# Mutations in an antibody Fv designed against a Flavobacteriaceae plasmid stabilization protein

The binder covered a surface formed by two helices and an adjacent strand of the target, a plasmid stabilization system protein from Flavobacteriaceae. Hydrophobic side chains lay among charged and polar ones across this site.

Target sequence: MRYKIELSQEAQIELDVNLCFFRAQDLELSKEFLEGFKRCLTFLATNPELFQKRYKEIRIVHFEEFKYSIHYVIHDKSVKILRILHQKQWY

Starting antibody Fv: VH: QVQLQQWGAGLLKPSETLSLTCAVYGGSFSRFLWSWIRQPPGKGLEWIGEIGVKGSTNYNPSLKSRVTMSVDTSKNQFSLKVSSVTAADTAVYFCARKGYASYYMDVWGKGTTVTVSS VL: QSVLTQPPSASGTPGQRVSISCSGSSSNIWSDAVWWYQQLPGTAPKLLIFLDFASPSGVPDRFSGSKSGTSASLAISGLRSEDEADYYCAALDDSLYSVVFGTGTKVTVL

In silico complex, binder last:
Amino acid sequence: MRYKIELSQEAQIELDVNLCFFRAQDLELSKEFLEGFKRCLTFLATNPELFQKRYKEIRIVHFEEFKYSIHYVIHDKSVKILRILHQKQWY
Amino acid sequence: QVQLQQWGAGLLKPSETLSLTCAVYGGSFSRFLWSWIRQPPGKGLEWIGEIGVKGSTNYNPSLKSRVTMSVDTSKNQFSLKVSSVTAADTAVYFCARKGYASYYMDVWGKGTTVTVSS
Amino acid sequence: QSVLTQPPSASGTPGQRVSISCSGSSSNIWSDAVWWYQQLPGTAPKLLIFLDFASPSGVPDRFSGSKSGTSASLAISGLRSEDEADYYCAALDDSLYSVVFGTGTKVTVL
């Protein structure tokens, strides 16, 4: 991986909340969410500049399988994940 | 910033009940699970169990018959009791904050050394 | 007993790369996220890596994690004397419905 992935404390909490939400419906759905999220992070670790800045230095990638947006910044050789939000919650 | 302070009696005789308490400062008490982990001298980490703010518990199956956890939401505190201790229960005991579904423990207390005399 | 197996020790000289393996099973490392702890002598464990490869803020970038199949690895590049510590992997085990820790690896800086 060319970039190190770092999660903010806010993003860590949001990950836990979303995993709880999906687990309450189906354990397998929760695992699918986590694997999809990790695939997205792996993509950002190699191609973080593919998505253009939306405001200030913040970039947004869509995790379309679950309709979530991942908000992140690039700093030096790190990608810092700032937020993990449901698309309806964002807009 | 979240801080955990823990206390309890450090020297016990066999058959006594170990009792430890952990207080949570500077963060949400209700948003997390609260865990106890122990480490015998020179050995690895052993997860004891966890408790939620509503009192729900999940215990390590190997210890479940002797372990009780409790929570006091008015004081942001949670506690561990281990009954019928033996020398095998000698360890450093840590409290920790744990995510509900993410499972990693990100904030730890400093530890309490508990010695059970032989 | 322990479900996750680590080598009991690893060593290197300052500036070298040290890798620590963590062997598990389909009920833990393969199916669930792996995290790593550093424990300096006389202190509580500190989270270094979670989600197989991600880190919290403040962890030096010389610490990296990876996973392949039922095995995980922690790598320390540019080894420093302050990295002398015990290192533990951990994961949820689906069959035990419990957190399981690795057996621990003592890293020595020569």
């Amino acid at each position: 991986m060319r970039y190190k992935i770092e999660l903010s404390q806010e993003a860590q909490i949001e990950l836990d909340v979303n995993l709880c939400f999906f687990r309450a419906q189906d354990l397998e759905l929760s695992k699918e969410f986590l694997e999809g999220f990790k695939r997205c992070l792996t993509f950002l670790a190699t191609n973080p500049e593919l998505f253009q800045k939306r405001y200030k230095e913040i970039r947004i990638v869509h995790f379309e399988e679950f309709k979530y947006s991942i908000h992140y910044v690039i700093h030096d050789k790190s990608v810092k994940i700032l937020r993990i939000l449901h698309q309806k919650q964002w807009y | 910033q979240v801080q955990l302070q823990q206390w309890g009696a450090g020297l016990l005789k066999p058959s006594e009940t170990l009792s430890l308490t952990c207080a949570v400062y500077g963060g949400s008490f209700s948003r997390f699970l609260w865990s106890w982990i122990r480490q015998p001298p020179g050995k690895g980490l052993e997860w004891i169990g966890e408790i939620g703010v509503k009192g729900s518990t999940n215990y390590n199956p190997s210890l479940k018959s002797r372990v009780t956890m409790s929570v006091d939401t008015s004081k942001n505190q949670f506690s561990l009791k281990v009954s019928s201790v033996t020398a095998a229960d000698t360890a450093v005991y840590f409290c920790a904050r744990k995510g509900y579904a993410s499972y990693y423990m990100d904030v730890w207390g400093k530890g309490t050394t508990v010695t059970v005399s032989s | 007993q322990s479900v996750l197996t680590q080598p009991p020790s690893a060593s290197g000289t300052p500036g070298q790369r040290v890798s620590i393996s963590c062997s598990g099973s389909s009920s833990n490392i393969w199916s669930d996220a792996v995290w790593w702890y550093q424990q300096l002598p006389g202190t509580a464990p500190k989270l270094l890596i979670f989600l197989d490869f991600a880190s919290p803020s403040g962890v030096p970038d010389r610490f990296s994690g990876s996973k392949s199949g039922t095995s995980a690895s922690l790598a320390i590049s540019g080894l420093r004397s302050e990295d002398e510590a015990d290192y533990y992997c951990a994961a949820l085990d689906d069959s035990l419905y419990s957190v399981v820790f690795g057996t621990g690896t003592k890293v020595t800086v020569l």

Binder residues are marked HC (heavy chain) or LC (light chain), and unmarked numbered residues belong to the target. Numbering is sequential along each chain and follows no antibody scheme.

In the starting design, CDR-H3 lay against the helix bearing Gln12, Asp16 and Arg23, while CDR-L2 paired with the strand at Ile5 and Leu7 and reached Lys38 on the other helix. All structures and effects on binding were computed predictions, not measurements. Each variant was made from, and compared with, the best design so far, termed the template.

## 1. HC Y100R

HC Y100R, in CDR-H3, ranked better than the starting design and became the template. Arginine kept the backbone hydrogen bond that tyrosine had made to Asp16 and added packing against Cys20, while HC Tyr103 lost its packing against Arg23. The new charge formed no salt bridge, and this exchange of contacts did not clearly explain the gain.

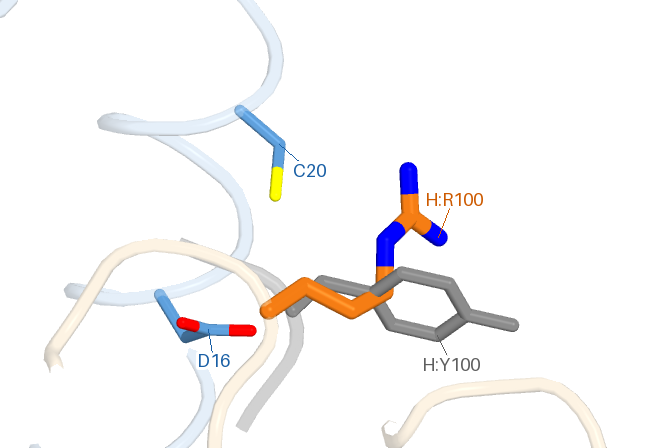
HC Y100R near Asp16 and Cys20, with the old side chain in gray, the new one in orange and target residues in blue. These views use one predicted model apiece and draw its polar contacts as dashes; only those that persist from model to model count as bonds in the text.

## 2. LC L51I

The CDR-L2 mutation LC L51I left the ranking essentially unchanged and was not kept. Isoleucine rested against Leu15 and Phe37 as leucine had, although HC Arg100 lost contact with Cys20. This hydrophobic patch appeared to accept different branching in a side chain of the same size.

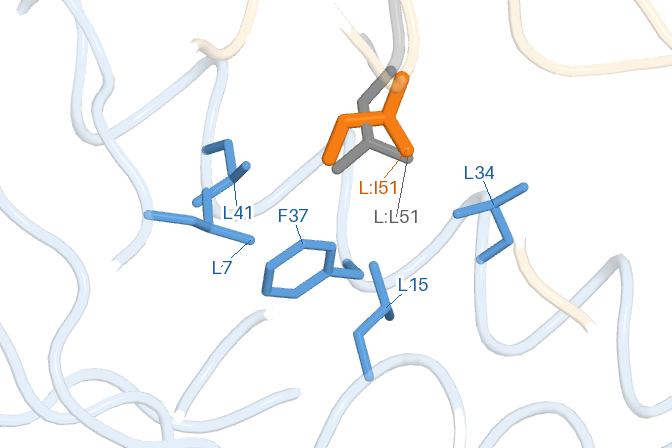
LC L51I among Leu7, Leu15, Leu34, Phe37 and Leu41.

## 3. HC S102T

HC S102T was predicted to boost binding and was carried forward. Serine at this CDR-H3 position had touched Asp16 and hydrogen-bonded to it through both backbone and side chain. Threonine preserved these interactions and also reached Leu15, while LC Asp61 gained contact with Lys4. The extra methyl group probably supplied hydrophobic packing without displacing the hydroxyl from its acidic partner.

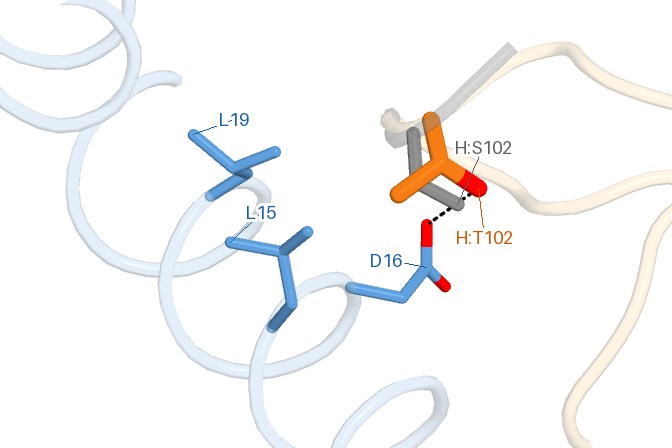
HC S102T beside Leu15, Asp16 and Leu19.

## 4. HC F32V

HC F32V, in CDR-H1, ranked level with the template, which was retained. Phenylalanine had leaned on Ile13, whereas the shorter valine made no lasting contact with the target. HC Arg100 also came near the similarly charged Arg23. Tolerance of these changes suggested that the ring's contact with Ile13 contributed little.

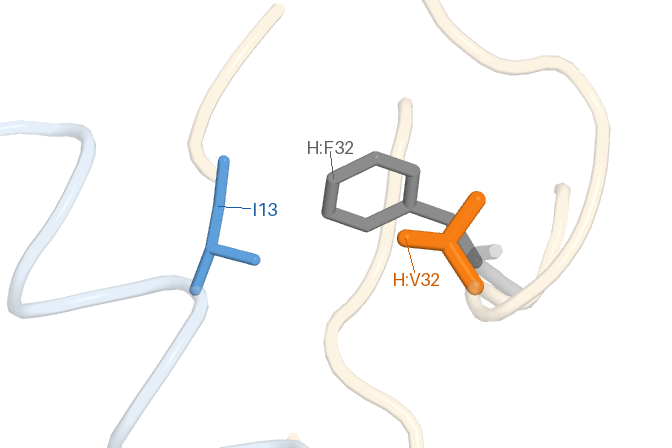
HC F32V and Ile13.

## 5. HC R100I

No appreciable predicted gain or loss followed HC R100I, so arginine stayed. Isoleucine reproduced both the packing against Cys20 and the backbone hydrogen bonds, which in this template went to Asp16 and Arg23. Main-chain bonds need no particular side chain, which may be why the positive charge was dispensable.

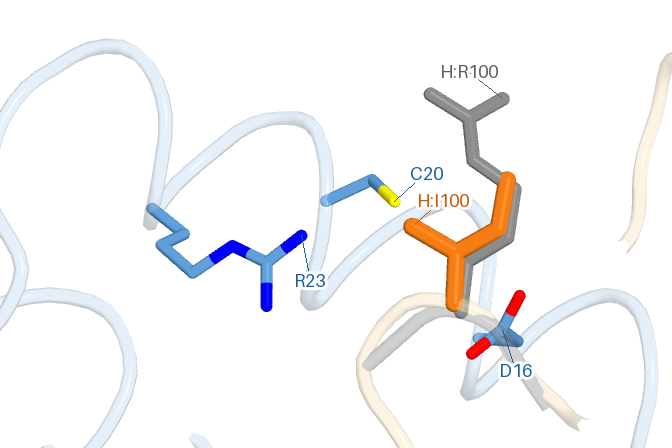
HC R100I with Asp16, Cys20 and Arg23.

## 6. HC A101I

HC A101I produced a large predicted loss and was discarded. Like alanine, isoleucine touched Leu19 and Cys20 and bonded to Asp16 through its backbone. Its CDR-H3 neighbors were disturbed, however: HC Arg100 lost its backbone bond to Arg23, and HC Thr102 its packing against Asp16. Elsewhere, LC Leu51 gained contact with Lys38. The bulkier, β-branched residue probably kept the loop from seating closely on the helix.

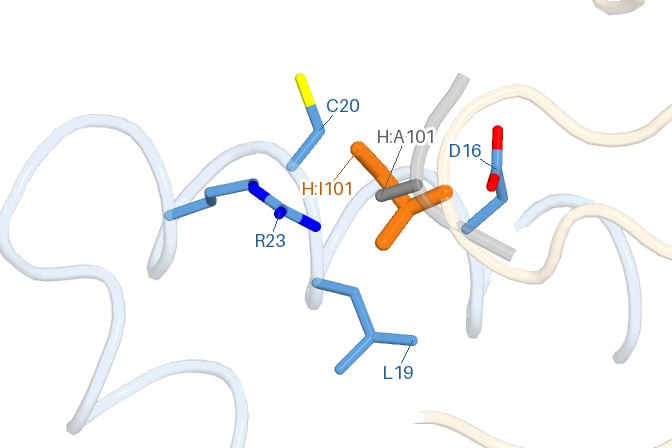
HC A101I facing Asp16, Leu19, Cys20 and Arg23.

## 7. HC R100Y

The reversion HC R100Y ranked about the same as the template and was not adopted. Tyrosine now matched arginine in contacting Cys20 and in bonding through its backbone to Asp16 and Arg23. The advantage of arginine in the first variant thus did not recur in a design containing HC Thr102.

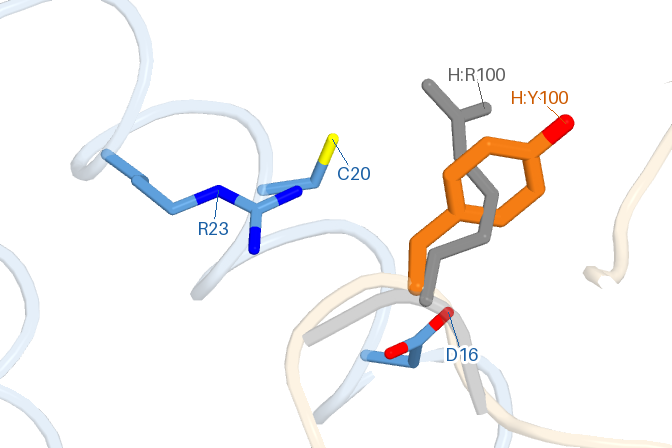
HC R100Y alongside Asp16, Cys20 and Arg23.

## 8. HC G99L

Predicted binding held steady with HC G99L, and the template kept glycine at this CDR-H3 position. Leucine packed against Asp16, which glycine had only grazed. Meanwhile, HC Thr102 lost its own packing there, and LC Leu51 lost contact with Leu15 and Phe37, so the gains and losses may have canceled.

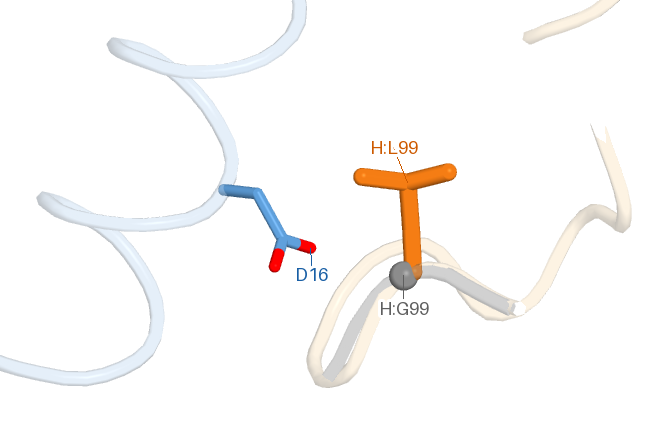
HC G99L next to Asp16.

## 9. LC L51Y

The LC L51Y variant ranked far worse and was dropped. Tyrosine kept the contact with Leu15 but met Leu34 in place of Phe37. LC Asp32 gained a backbone hydrogen bond to Lys38 while approaching the like-charged Glu35, and LC Asp61 lost its packing against Lys4. Given that isoleucine had been tolerated, the large, polar-tipped ring was probably a poor fit for this patch and displaced nearby parts of the light chain.

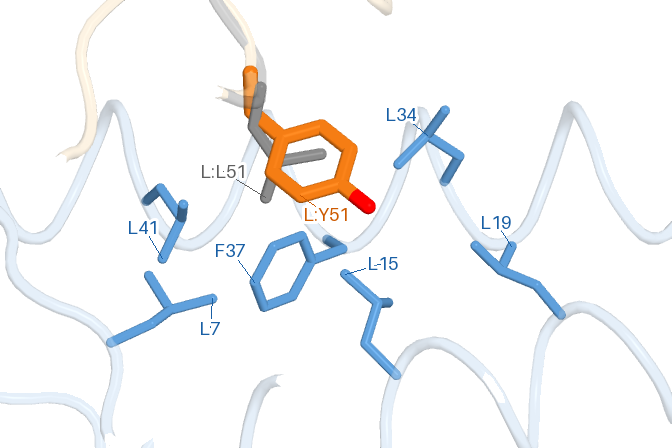
LC L51Y among Leu7, Leu15, Leu19, Leu34, Phe37 and Leu41.

## 10. LC S55R

LC S55R, in CDR-L2, was predicted to diminish binding sharply, and serine was retained. Backbone pairing with Ile5 and Leu7 persisted, and arginine added packing and a salt bridge with Glu6, plus a hydrogen bond to Ser78. New backbone bonds linked LC Ser57 to Leu7 and LC Asp61 to Lys4, but HC Tyr104 lost its hydrogen bond to Gln12. Accommodating arginine at the strand may have compromised the heavy chain's fit, although the contacts did not account for so large a loss.

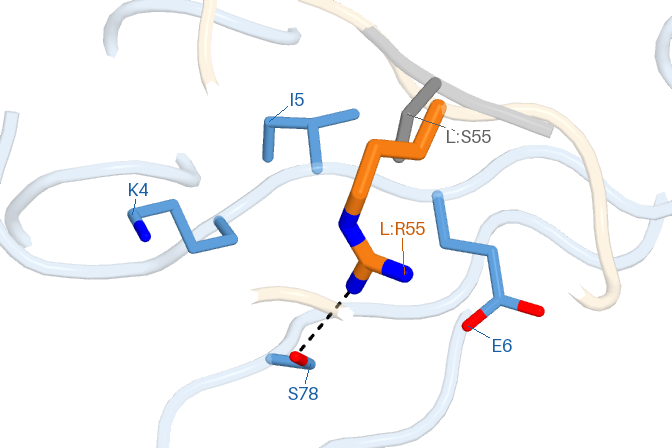
LC S55R with Lys4, Ile5, Glu6 and Ser78.

## 11. HC R100K

HC R100K was neutral in the ranking and left the template as it was. Lysine maintained the backbone bonds to Asp16 and Arg23 and the contact with Cys20. Basic, aliphatic and aromatic residues had now performed alike here, consistent with a position that acted mainly through its backbone.

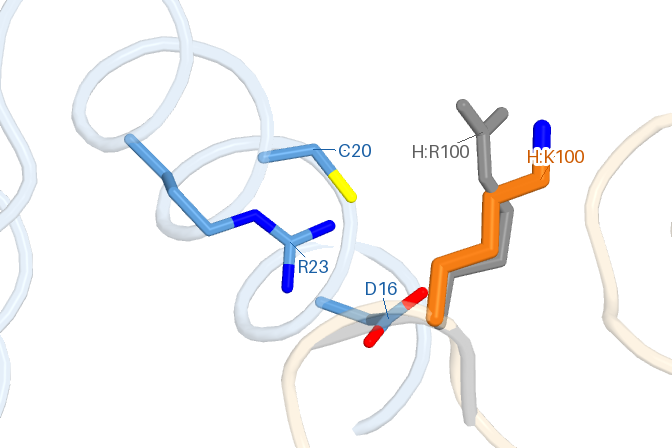
HC R100K near Asp16, Cys20 and Arg23.

## 12. HC Y103L

A predicted loss accompanied HC Y103L, which was not kept. Leucine could not replace the hydrogen bond from tyrosine to Arg23 and found no stable partner. The binder shifted, breaking the bonds from HC Arg100 to Arg23 and from the HC Thr102 side chain to Asp16, and parting HC Ala101 from Cys20. New packing at Leu7, Gln9 and Asp16 did not compensate. The tyrosine therefore seemed to help hold CDR-H3 in register.

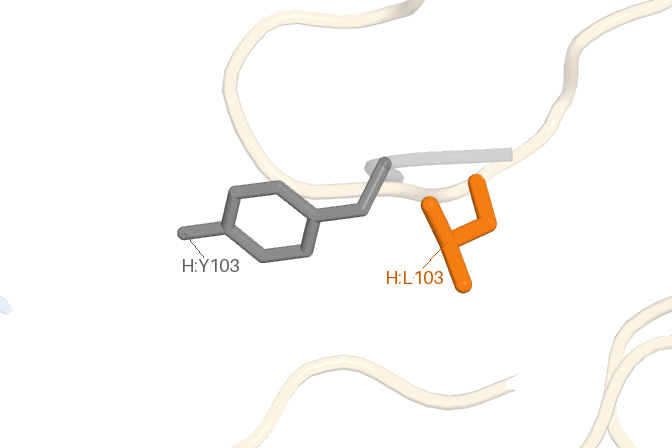
HC Y103L, with the previous binder superimposed on the new pose and no target residue near enough to be drawn.

## 13. HC G99F + LC A33D

Together, HC G99F + LC A33D ranked better and gave a new template. Phenylalanine lay across Gln12, Ile13 and Asp16, where glycine had scarcely reached the helix. In CDR-L1, aspartate replaced an alanine that lacked a steady partner and formed a salt bridge with Lys38. Packing was lost between HC Ala101 and Cys20, HC Thr102 and Asp16, and LC Leu51 and Phe37. This variant alone could not assign the gain to either mutation.

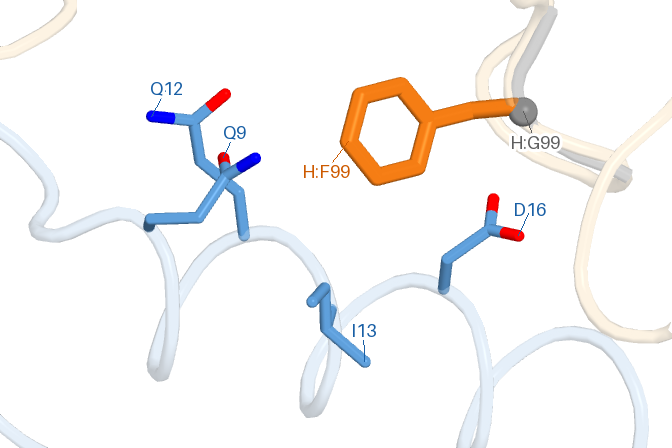
HC G99F beside Gln9, Gln12, Ile13 and Asp16.

## 14. HC F99G

Restoring glycine with HC F99G made little difference to the ranking, so phenylalanine remained. The ring's packing against Gln12, Ile13 and Asp16 disappeared, as did the contact of HC Phe32 with Ile13. In return, HC Ala101 again packed against Cys20, and HC Thr102 against Asp16. Since this variant still carried LC Asp33, the preceding gain most likely came from that residue and its pairing with Lys38.

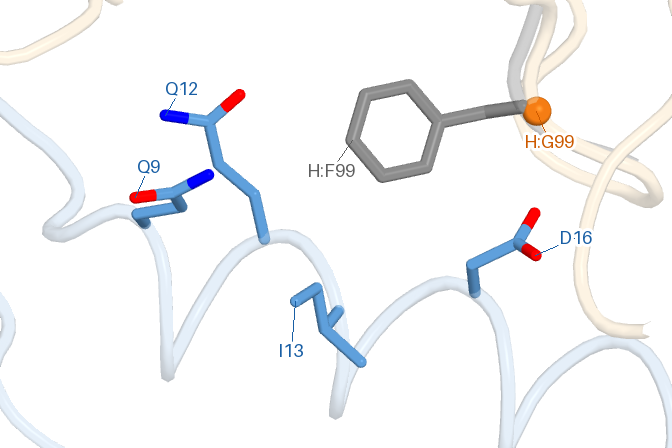
HC F99G beside Gln9, Gln12, Ile13 and Asp16.

## 15. LC D52N + LC F53L

The CDR-L2 pair LC D52N + LC F53L ranked on a par with the template and was not carried forward. Asparagine gave up the salt bridge to Lys38, and leucine kept Ile5 but lost the ring's contacts with Met1 and Leu41. LC Leu51 traded Leu15 for Phe37. LC Asp33 now packed against Lys38, and LC Lys67 no longer lay near that like charge, which may have offset the losses. The individual effects of the mutations remained unresolved.

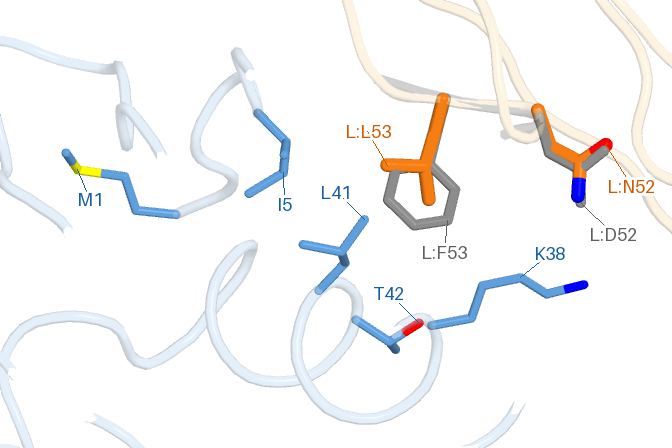
LC D52N + LC F53L with Met1, Ile5, Lys38, Leu41 and Thr42.

## 16. HC F32K

HC F32K was predicted neither to boost nor to diminish binding, and the template stood. Lysine only brushed Ile13, against which phenylalanine had packed, and no other contacts changed. As with valine, the result pointed to a permissive position at the rim of the interface.

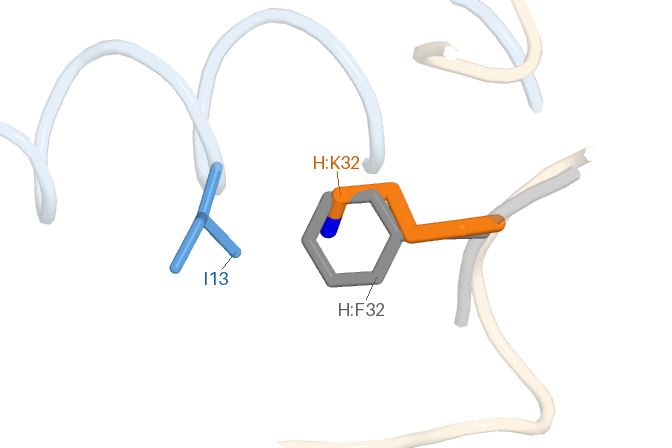
HC F32K and Ile13.

## 17. LC L51G + LC S55R

Combining LC L51G + LC S55R caused a large predicted loss, and neither mutation was kept. Glycine gave up the packing against Leu15 and made only glancing contact with Lys38. Arginine again preserved the strand pairing and engaged Glu6 and Ser78, while LC Ser57 gained hydrogen bonds to the Leu7 backbone and LC Asp61 lost its bond to Ser78. Removing leucine may have left a gap, but LC S55R had already ranked far worse alone, so the cost of glycine could not be established.

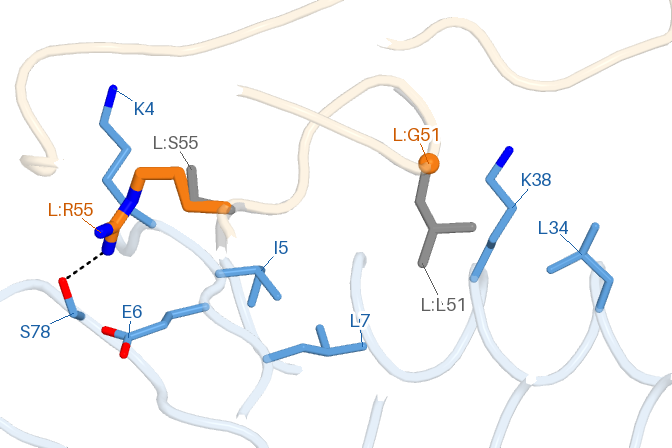
LC L51G + LC S55R with Lys4, Ile5, Glu6, Leu7, Leu34, Lys38 and Ser78.

## The final design and the preferences of the target

The best design was variant 13, which carried HC G99F + HC Y100R + HC S102T + LC A33D. It ranked far better than the starting Fv, and its interface was predicted with confidence.

Final sequence: VH: QVQLQQWGAGLLKPSETLSLTCAVYGGSFSRFLWSWIRQPPGKGLEWIGEIGVKGSTNYNPSLKSRVTMSVDTSKNQFSLKVSSVTAADTAVYFCARKFRATYYMDVWGKGTTVTVSS VL: QSVLTQPPSASGTPGQRVSISCSGSSSNIWSDDVWWYQQLPGTAPKLLIFLDFASPSGVPDRFSGSKSGTSASLAISGLRSEDEADYYCAALDDSLYSVVFGTGTKVTVL

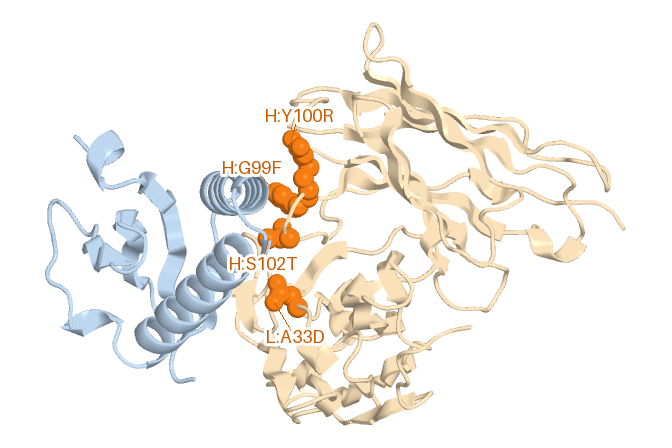
The whole final complex, with the target in pale blue, the binder in pale orange and side chains that differ from the start as orange spheres.

On the heavy chain, the predictions favored a CDR-H3 backbone seated closely on Asp16. This went with a small residue at HC 101, threonine at HC 102 to meet both Asp16 and Leu15, and tyrosine at HC 103 to hydrogen-bond with Arg23. HC Tyr104 bonded to Gln12 but was never varied. HC 32, HC 99 and, once threonine was present, HC 100 accepted quite different side chains.

On the light chain, they favored an acidic residue at LC 33 opposite Lys38, a medium-sized aliphatic residue at LC 51 against Leu15, and serine over arginine at LC 55, where the backbone paired with the target strand. The changes to avoid, according to the predictions, were loss of the HC 103 tyrosine and added bulk at HC 101, LC 51 or LC 55, even where the larger side chain made new contacts.